One serine stands out on acyl carrier protein from Pseudomonas: it sits at the start of a helix and, in this protein family, normally carries the phosphopantetheine arm. The surface around it is the target for a 90-residue minibinder, which approaches with its third and fourth helices. All structures and outcomes here come from computation, and none has been measured in an experiment.

Target sequence: MHDIHETVREVVLRHTEAALAFLDLGPIDTQLRFDHLGASSLDIITIVSDAMRELRIKVPVEQLNSLSSIDALIDALSGAVAARASA

Starting binder: PFEYVIRVLELTAEAIDSPDPEGLLSEAHANYWYFLQAIEDPGDEQIRRIREALRALDRAVEAAIFLGIPLSAIRDDILSRIDEVKRLMQ

Predicted starting complex, target first:
Amino acid sequence: MHDIHETVREVVLRHTEAALAFLDLGPIDTQLRFDHLGASSLDIITIVSDAMRELRIKVPVEQLNSLSSIDALIDALSGAVAARASA
Amino acid sequence: PFEYVIRVLELTAEAIDSPDPEGLLSEAHANYWYFLQAIEDPGDEQIRRIREALRALDRAVEAAIFLGIPLSAIRDDILSRIDEVKRLMQ
Repeated sequence: MHDIHETVREVVLRHTEAALAFLDLGPIDTQLRFDHLGASSLDIITIVSDAMRELRIKVPVEQLNSLSSIDALIDALSGAVAARASA
Repeated sequence: PFEYVIRVLELTAEAIDSPDPEGLLSEAHANYWYFLQAIEDPGDEQIRRIREALRALDRAVEAAIFLGIPLSAIRDDILSRIDEVKRLMQ
């Protein structure tokens, strides 16, 4: 059985790398804040949207207002995937 | 000159306060594709930066629509990216 968190992490990281390719970043430290990585609100919105579409979930944007890091996004989306599986 | 790039930027800016942005954004996307087809030197650093900035803008606008975020809520970020592309074209 695959770990939901690991699955979500892989999806989020792949979309983060794609969205931030414009910045020519090296390996991404998921503990860093999006603003410390140079990500704009546009980059964050793109990452969130792409990850939700791939994971086939939709989290209300109000629940995403406090996300500051890649790890925080992974945790939030993992919770949504787990909740959908329990419903 | 970058005629197609200018059209992408104009249409995207017009879409910010439009009651029906989908047509404007569809036309902007078509002009982005036309820009890609008109590139003579894809290895040029200026062209690469413009291409990637336009792609990022297009995807972010599409994502905002998907999430139900009105474009006016992210106006300043959109306009800032538009200004960045304009600087890259110089």

That serine is the target's S41. The helix continues through hydrophobic L42 and I45, polar T46 and S49, and charged D43, D50 and R53, with F22 on a neighboring helix. Each mutant is built on the best binder so far, called the template, and compared with it.

## F66Y

Judged against the starting template, the F66Y mutant's predicted hold on the target is neither firmer nor looser. On binder helix 3, F66 lies against target S49, M52 and R53 and makes a backbone hydrogen bond to K58. Tyrosine keeps all but the M52 contact, and its hydroxyl brings no evident benefit here.

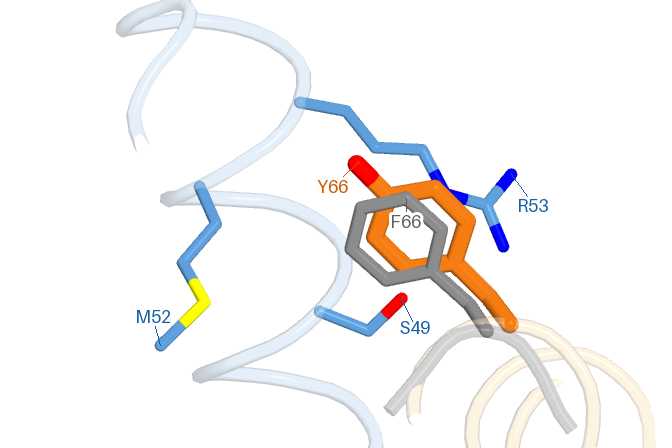
F66Y, with the old side chain in gray, the new one in orange, and target S49, M52 and R53 in blue. Dashes in these pictures mark polar contacts in a single prediction; the text follows the consensus of the predictions, so the two can differ.

## A60G

Introduced into the binder, A60G improves the predicted affinity and joins the template. The alanine on helix 3 touches target L42, whereas glycine makes a backbone hydrogen bond to target T46. Removing the methyl group probably lets the helix settle closer. Binder E52 and A56 now reach target F22, although F66 and L67 give up some contacts.

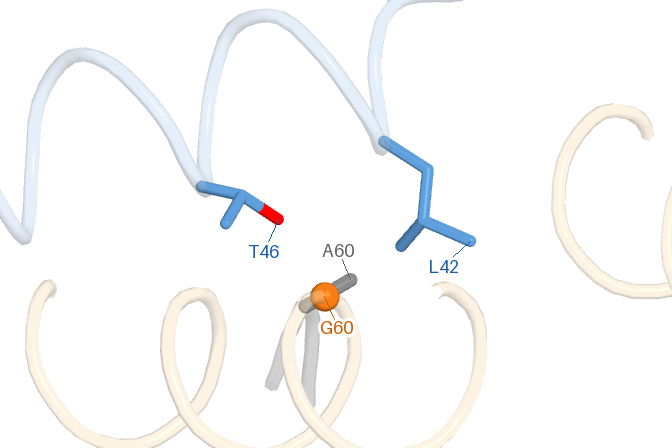
A60G beside target L42 and T46.

## R81K

The predicted outcome for R81K is essentially no change in affinity. From helix 4, arginine touches target F22, hydrogen-bonds to S40 and forms a salt bridge with D43. Lysine rests on target L42 instead. Contacts gained by binder R59 and F66 may offset the losses.

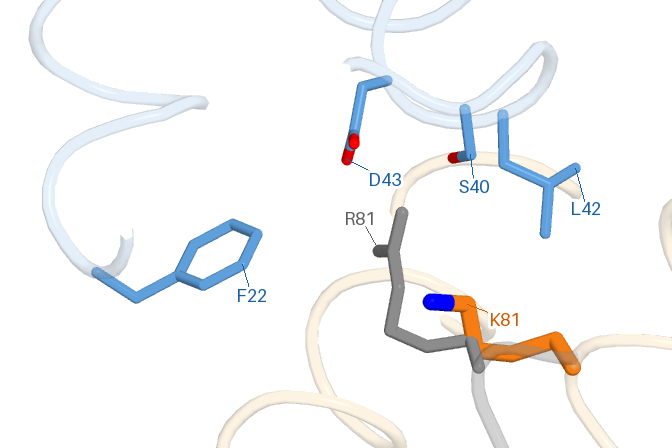
R81K with target F22, S40, L42 and D43.

## D77T

D77T greatly weakens the modelled affinity. The aspartate on helix 4 hydrogen-bonds to target S41, and with threonine the binder has no reliable placement on the target. A carboxylate is a good acceptor for a serine hydroxyl, a role that neutral, branched threonine may fill poorly.

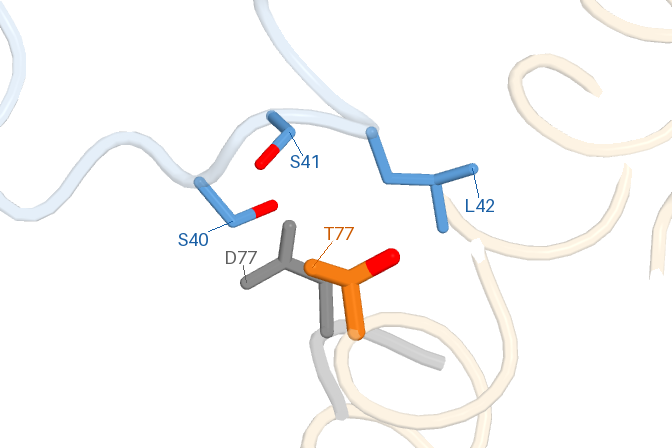
D77T near target S40, S41 and L42.

## R59H

Compared with the template, R59H is expected to grip the target about equally well. Arginine on helix 3 forms a salt bridge with target D50. Histidine hydrogen-bonds to the same residue and also touches T46, while binder G60 loses its backbone hydrogen bond. The exchange appears to be even.

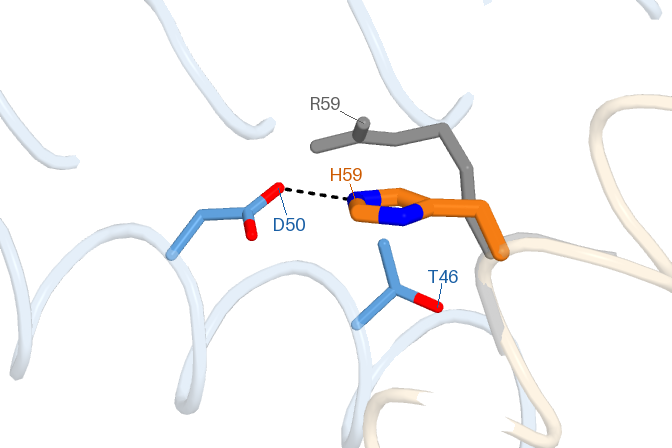
R59H facing target T46 and D50.

## R55F

With R55F in the binder, computed affinity is conserved. This helix 3 arginine only grazes target A18, and phenylalanine finds no lasting partner. A hydrophobic ring presumably offers little unless it has somewhere to bury itself.

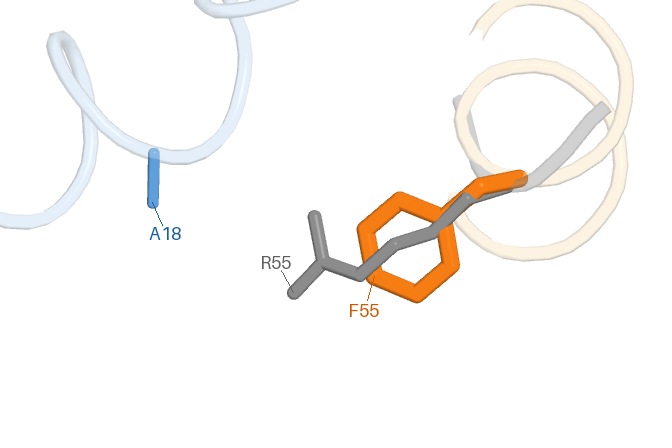
R55F next to target A18.

## R49L

For R49L, the prediction is no real change in affinity. Neither side chain at this helix 3 position keeps in contact with the target. Nearby interactions shift, including loss of the salt bridge from binder R48 to target D24, without a net effect.

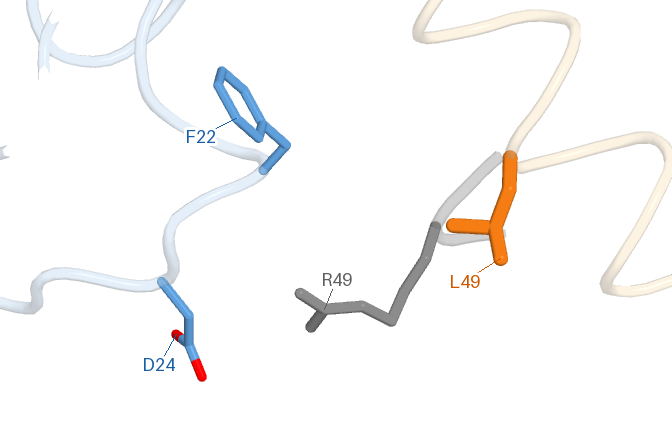
R49L with target F22 and D24.

## E52H

E52H leaves predicted affinity about where it is. The glutamate on helix 3 leans on target F22 but sits near D24, another negative charge. Histidine keeps the ring contact and removes the repulsion. However, binder R48 loses its salt bridge, and binder A56 and R81 leave target F22, which may cancel any benefit.

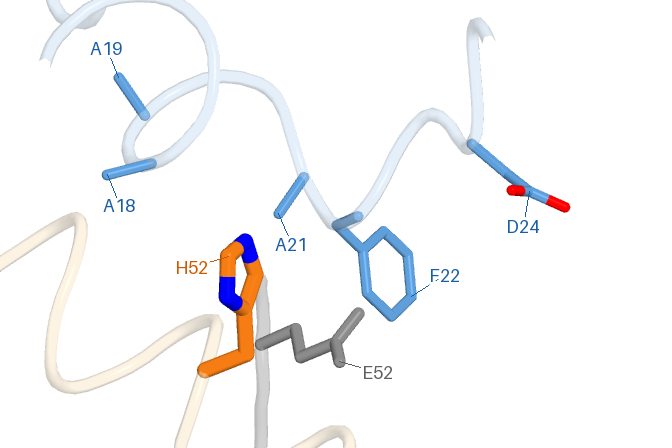
E52H among target A18, A19, A21, F22 and D24.

## A63N

Set against the template, A63N has a looser predicted hold. The small alanine on helix 3 sits against target I45. Asparagine instead contacts T46 and S49, hydrogen-bonding to both, while the salt bridge from binder E62 to target R53 disappears. The new bonds may not repay the cost of burying a larger, polar group between the helices.

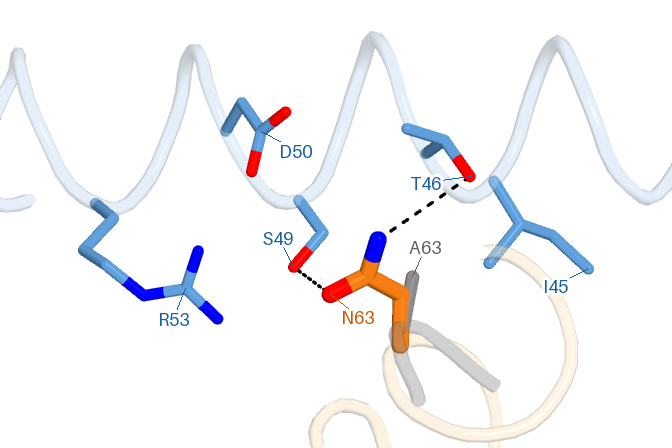
A63N with target I45, T46, S49, D50 and R53.

## R48L+E52D+R59Y+D77P

Introduced together, R48L+E52D+R59Y+D77P compromise the modelled affinity. On helix 3, L48 and Y59 give up the salt bridges to target D24 and D50, while D52 stays on target F22. On helix 4, proline loses the hydrogen bond to target S41 and may strain the backbone. No single mutation can be assigned the blame.

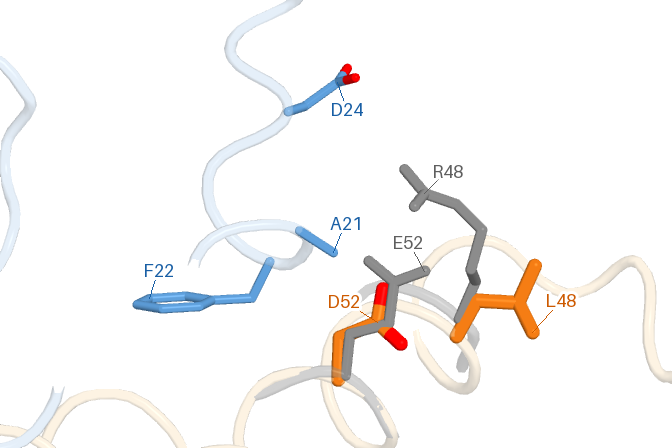
E52D and R48L near target A21, F22 and D24.

## D77L

The predicted outcome for D77L is a large loss of affinity. Leucine's side chain cannot replace the hydrogen bond to target S41, and no dependable bound arrangement emerges. Since polar threonine and hydrophobic leucine both fare badly, the aspartate's carboxylate itself seems to matter.

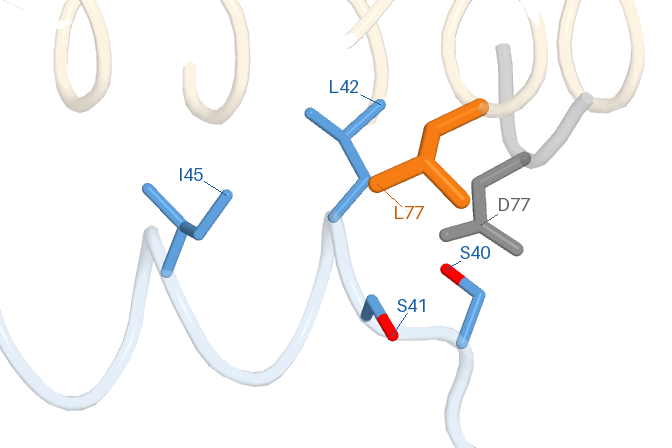
D77L beside target S40, S41, L42 and I45.

## E84D

E84D leaves computed affinity much as it is. The glutamate on helix 4 just brushes target F22, and the shorter aspartate makes no consistent contact. There seems to be little to lose at this edge of the interface.

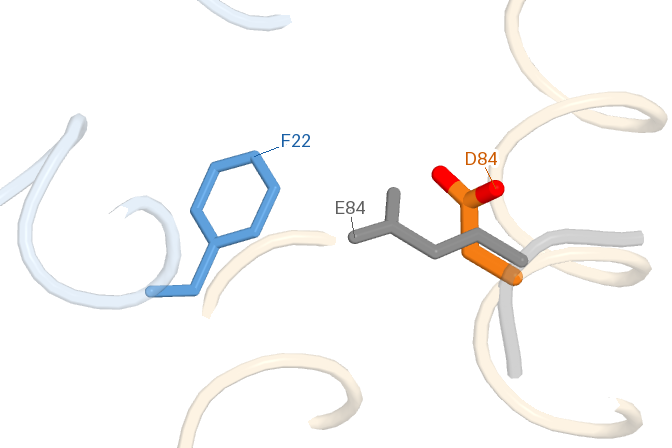
E84D with target F22.

## E52D

Judged against the template, which still carries only A60G, E52D has a firmer predicted hold and is carried forward. Aspartate preserves the contact with target F22, but its charge no longer sits close to target D24. Reduced repulsion is a plausible explanation. Histidine also offers that relief but sheds neighboring contacts, whereas aspartate leaves them in place.

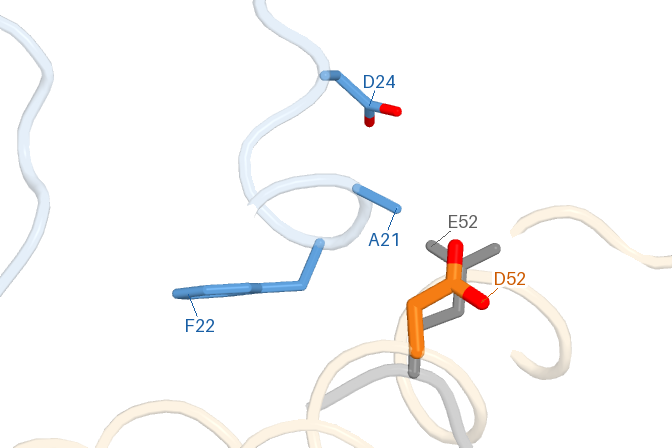
E52D alongside target A21, F22 and D24.

## A64K+F66T+I69P+R81Q

With A64K+F66T+I69P+R81Q, predicted affinity is roughly conserved. In the template, A64 skims target I45, F66 meets R53, the loop residue I69 covers I45 and V61, and R81 engages the patch around D43. None of the replacements maintains a target contact. The binder docks differently, so the tie says little about their roles in the original arrangement, and the lost contacts do not explain it.

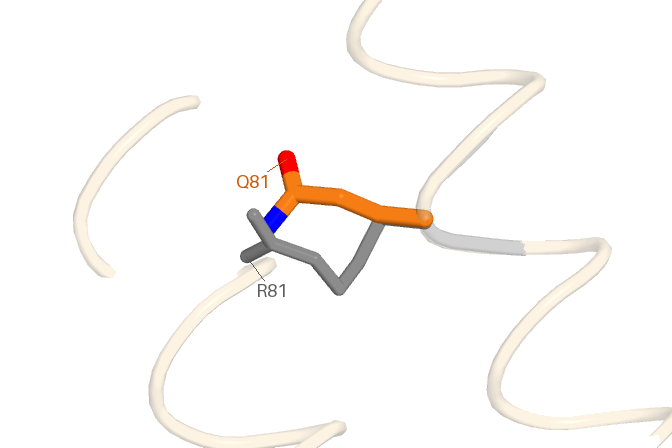
R81Q, with the old binder laid onto the new pose and no target residue near enough to draw.

## R81Y

For R81Y, the prediction is a loss of affinity. Tyrosine keeps arginine's contact with target L42, but leaves F22 and S40 and trades the D43 salt bridge for a hydrogen bond. Binder R48 also loses its salt bridge to target D24. These losses may add up, though charge alone cannot be the explanation, since the earlier lysine mutant lacks both bridges without penalty.

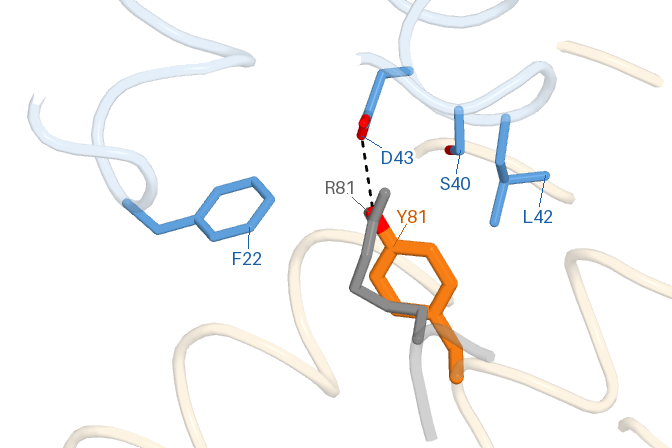
R81Y facing target F22, S40, L42 and D43.

## A63G+F66Y+I74V+R81K

A63G+F66Y+I74V+R81K greatly improves predicted affinity, and this mutant becomes the template. On helix 3, G63 exchanges alanine's packing against target I45 for light contact with I45, S49 and R53, while Y66 adds target S49 to the existing R53 contact. On helix 4, V74 meets target L42 where isoleucine meets I45, and K81 retains L42 and the D43 salt bridge but leaves F22 and S40.

Binder R55 and R59 also gain packing against target A18 and T46, respectively. Smaller side chains may let the helices nest more closely, but the credit belongs to the whole set. F66Y and R81K are each neutral alone on earlier templates.

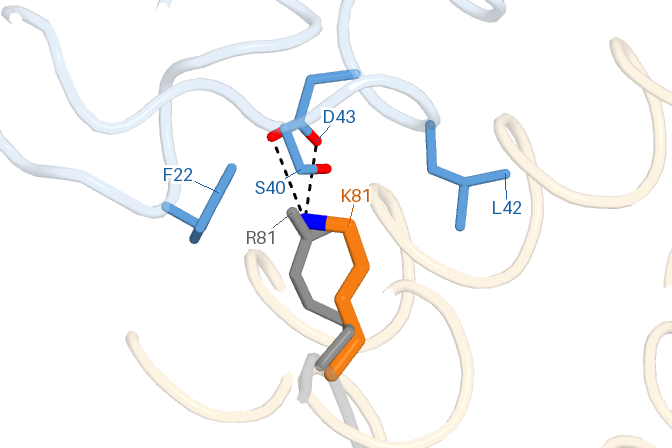
R81K among target F22, S40, L42 and D43.

## A56F+G60T+E62W+V74I

Against this template, A56F+G60T+E62W+V74I has a far looser predicted hold, with no trustworthy docked structure. Each mutation enlarges an interface residue: A56 rests on target F22, G60 hydrogen-bonds to T46, E62 pairs with R53, and V74 touches L42. Crowding is a reasonable inference, consistent with the earlier gain from A60G, but the individual effects cannot be separated.

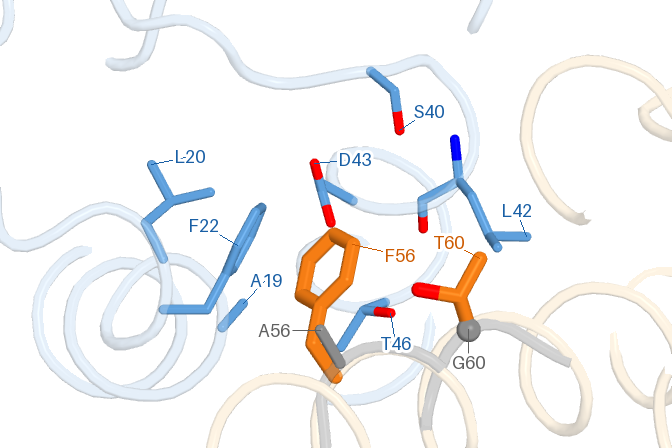
A56F and G60T, with the mutant laid onto the earlier design's pose, near target residues including F22, L42, D43 and T46.

## Y66F

Introduced into the template, Y66F lowers the computed affinity. Both rings lie against target S49 and R53, and phenylalanine even adds a backbone hydrogen bond to K58, so the contacts do not explain the drop. The reversal does isolate a benefit from tyrosine in this setting, although the two residues tie in the starting binder.

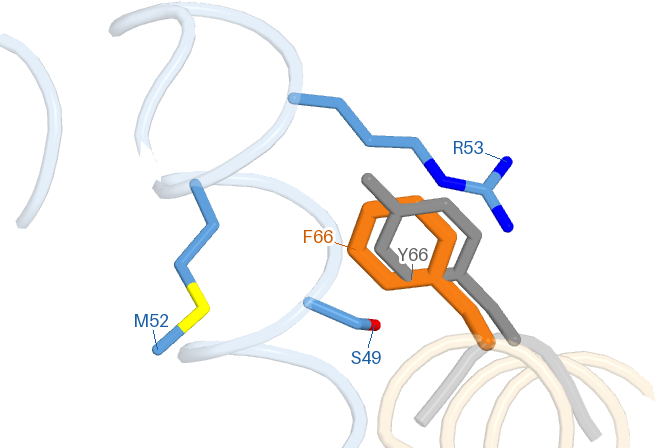
Y66F beside target S49, M52 and R53.

## What this target wants

The best design carries E52D+A60G+A63G+F66Y+I74V+R81K. It is predicted to bind far better than the starting binder, with a confidently modelled interface.

Final binder: PFEYVIRVLELTAEAIDSPDPEGLLSEAHANYWYFLQAIEDPGDEQIRRIRDALRALDRGVEGAIYLGIPLSAVRDDILSKIDEVKRLMQ

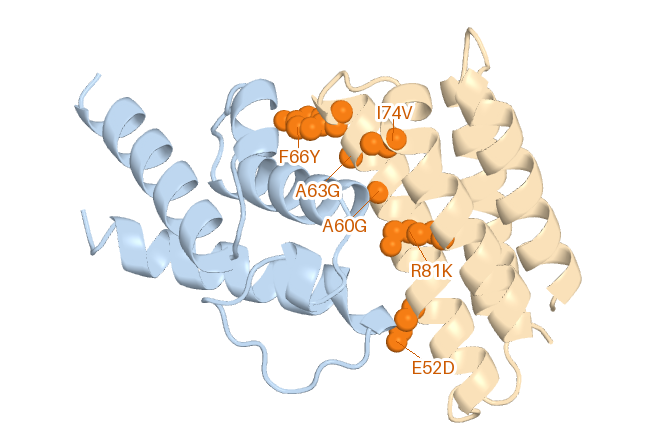
The final complex, with the target in pale blue, the binder in pale orange and the side chains that differ from the start as orange spheres.

The predictions favor a small, flat center on binder helix 3. Glycine at position 60 allows a backbone hydrogen bond to target T46, and the best design flanks it with A56 and G63. Hydrophobic contacts surround this center: binder V74 and I78 meet target L42, I69 covers I45 and V61, and L67 reaches M52. In this setting, tyrosine is preferred at binder position 66, against target S49 and R53.

Among polar positions, the clearest predicted preference is for aspartate at binder position 77, beside target S40 and S41. Aspartate also suits position 52, where it touches target F22 while keeping its charge away from D24. Binder R48, R59, E62 and K81 complement target D24, D50, R53 and D43, respectively, though some of these salt bridges can be traded for other contacts.

The predictions argue against replacing binder D77, putting asparagine at 63 or tyrosine at 81, and adding bulk across the central face. Changes at peripheral binder positions 49, 55 and 84 make little difference. A neutral mutation within the interface can still deserve another try once its neighbors change, as position 66 shows.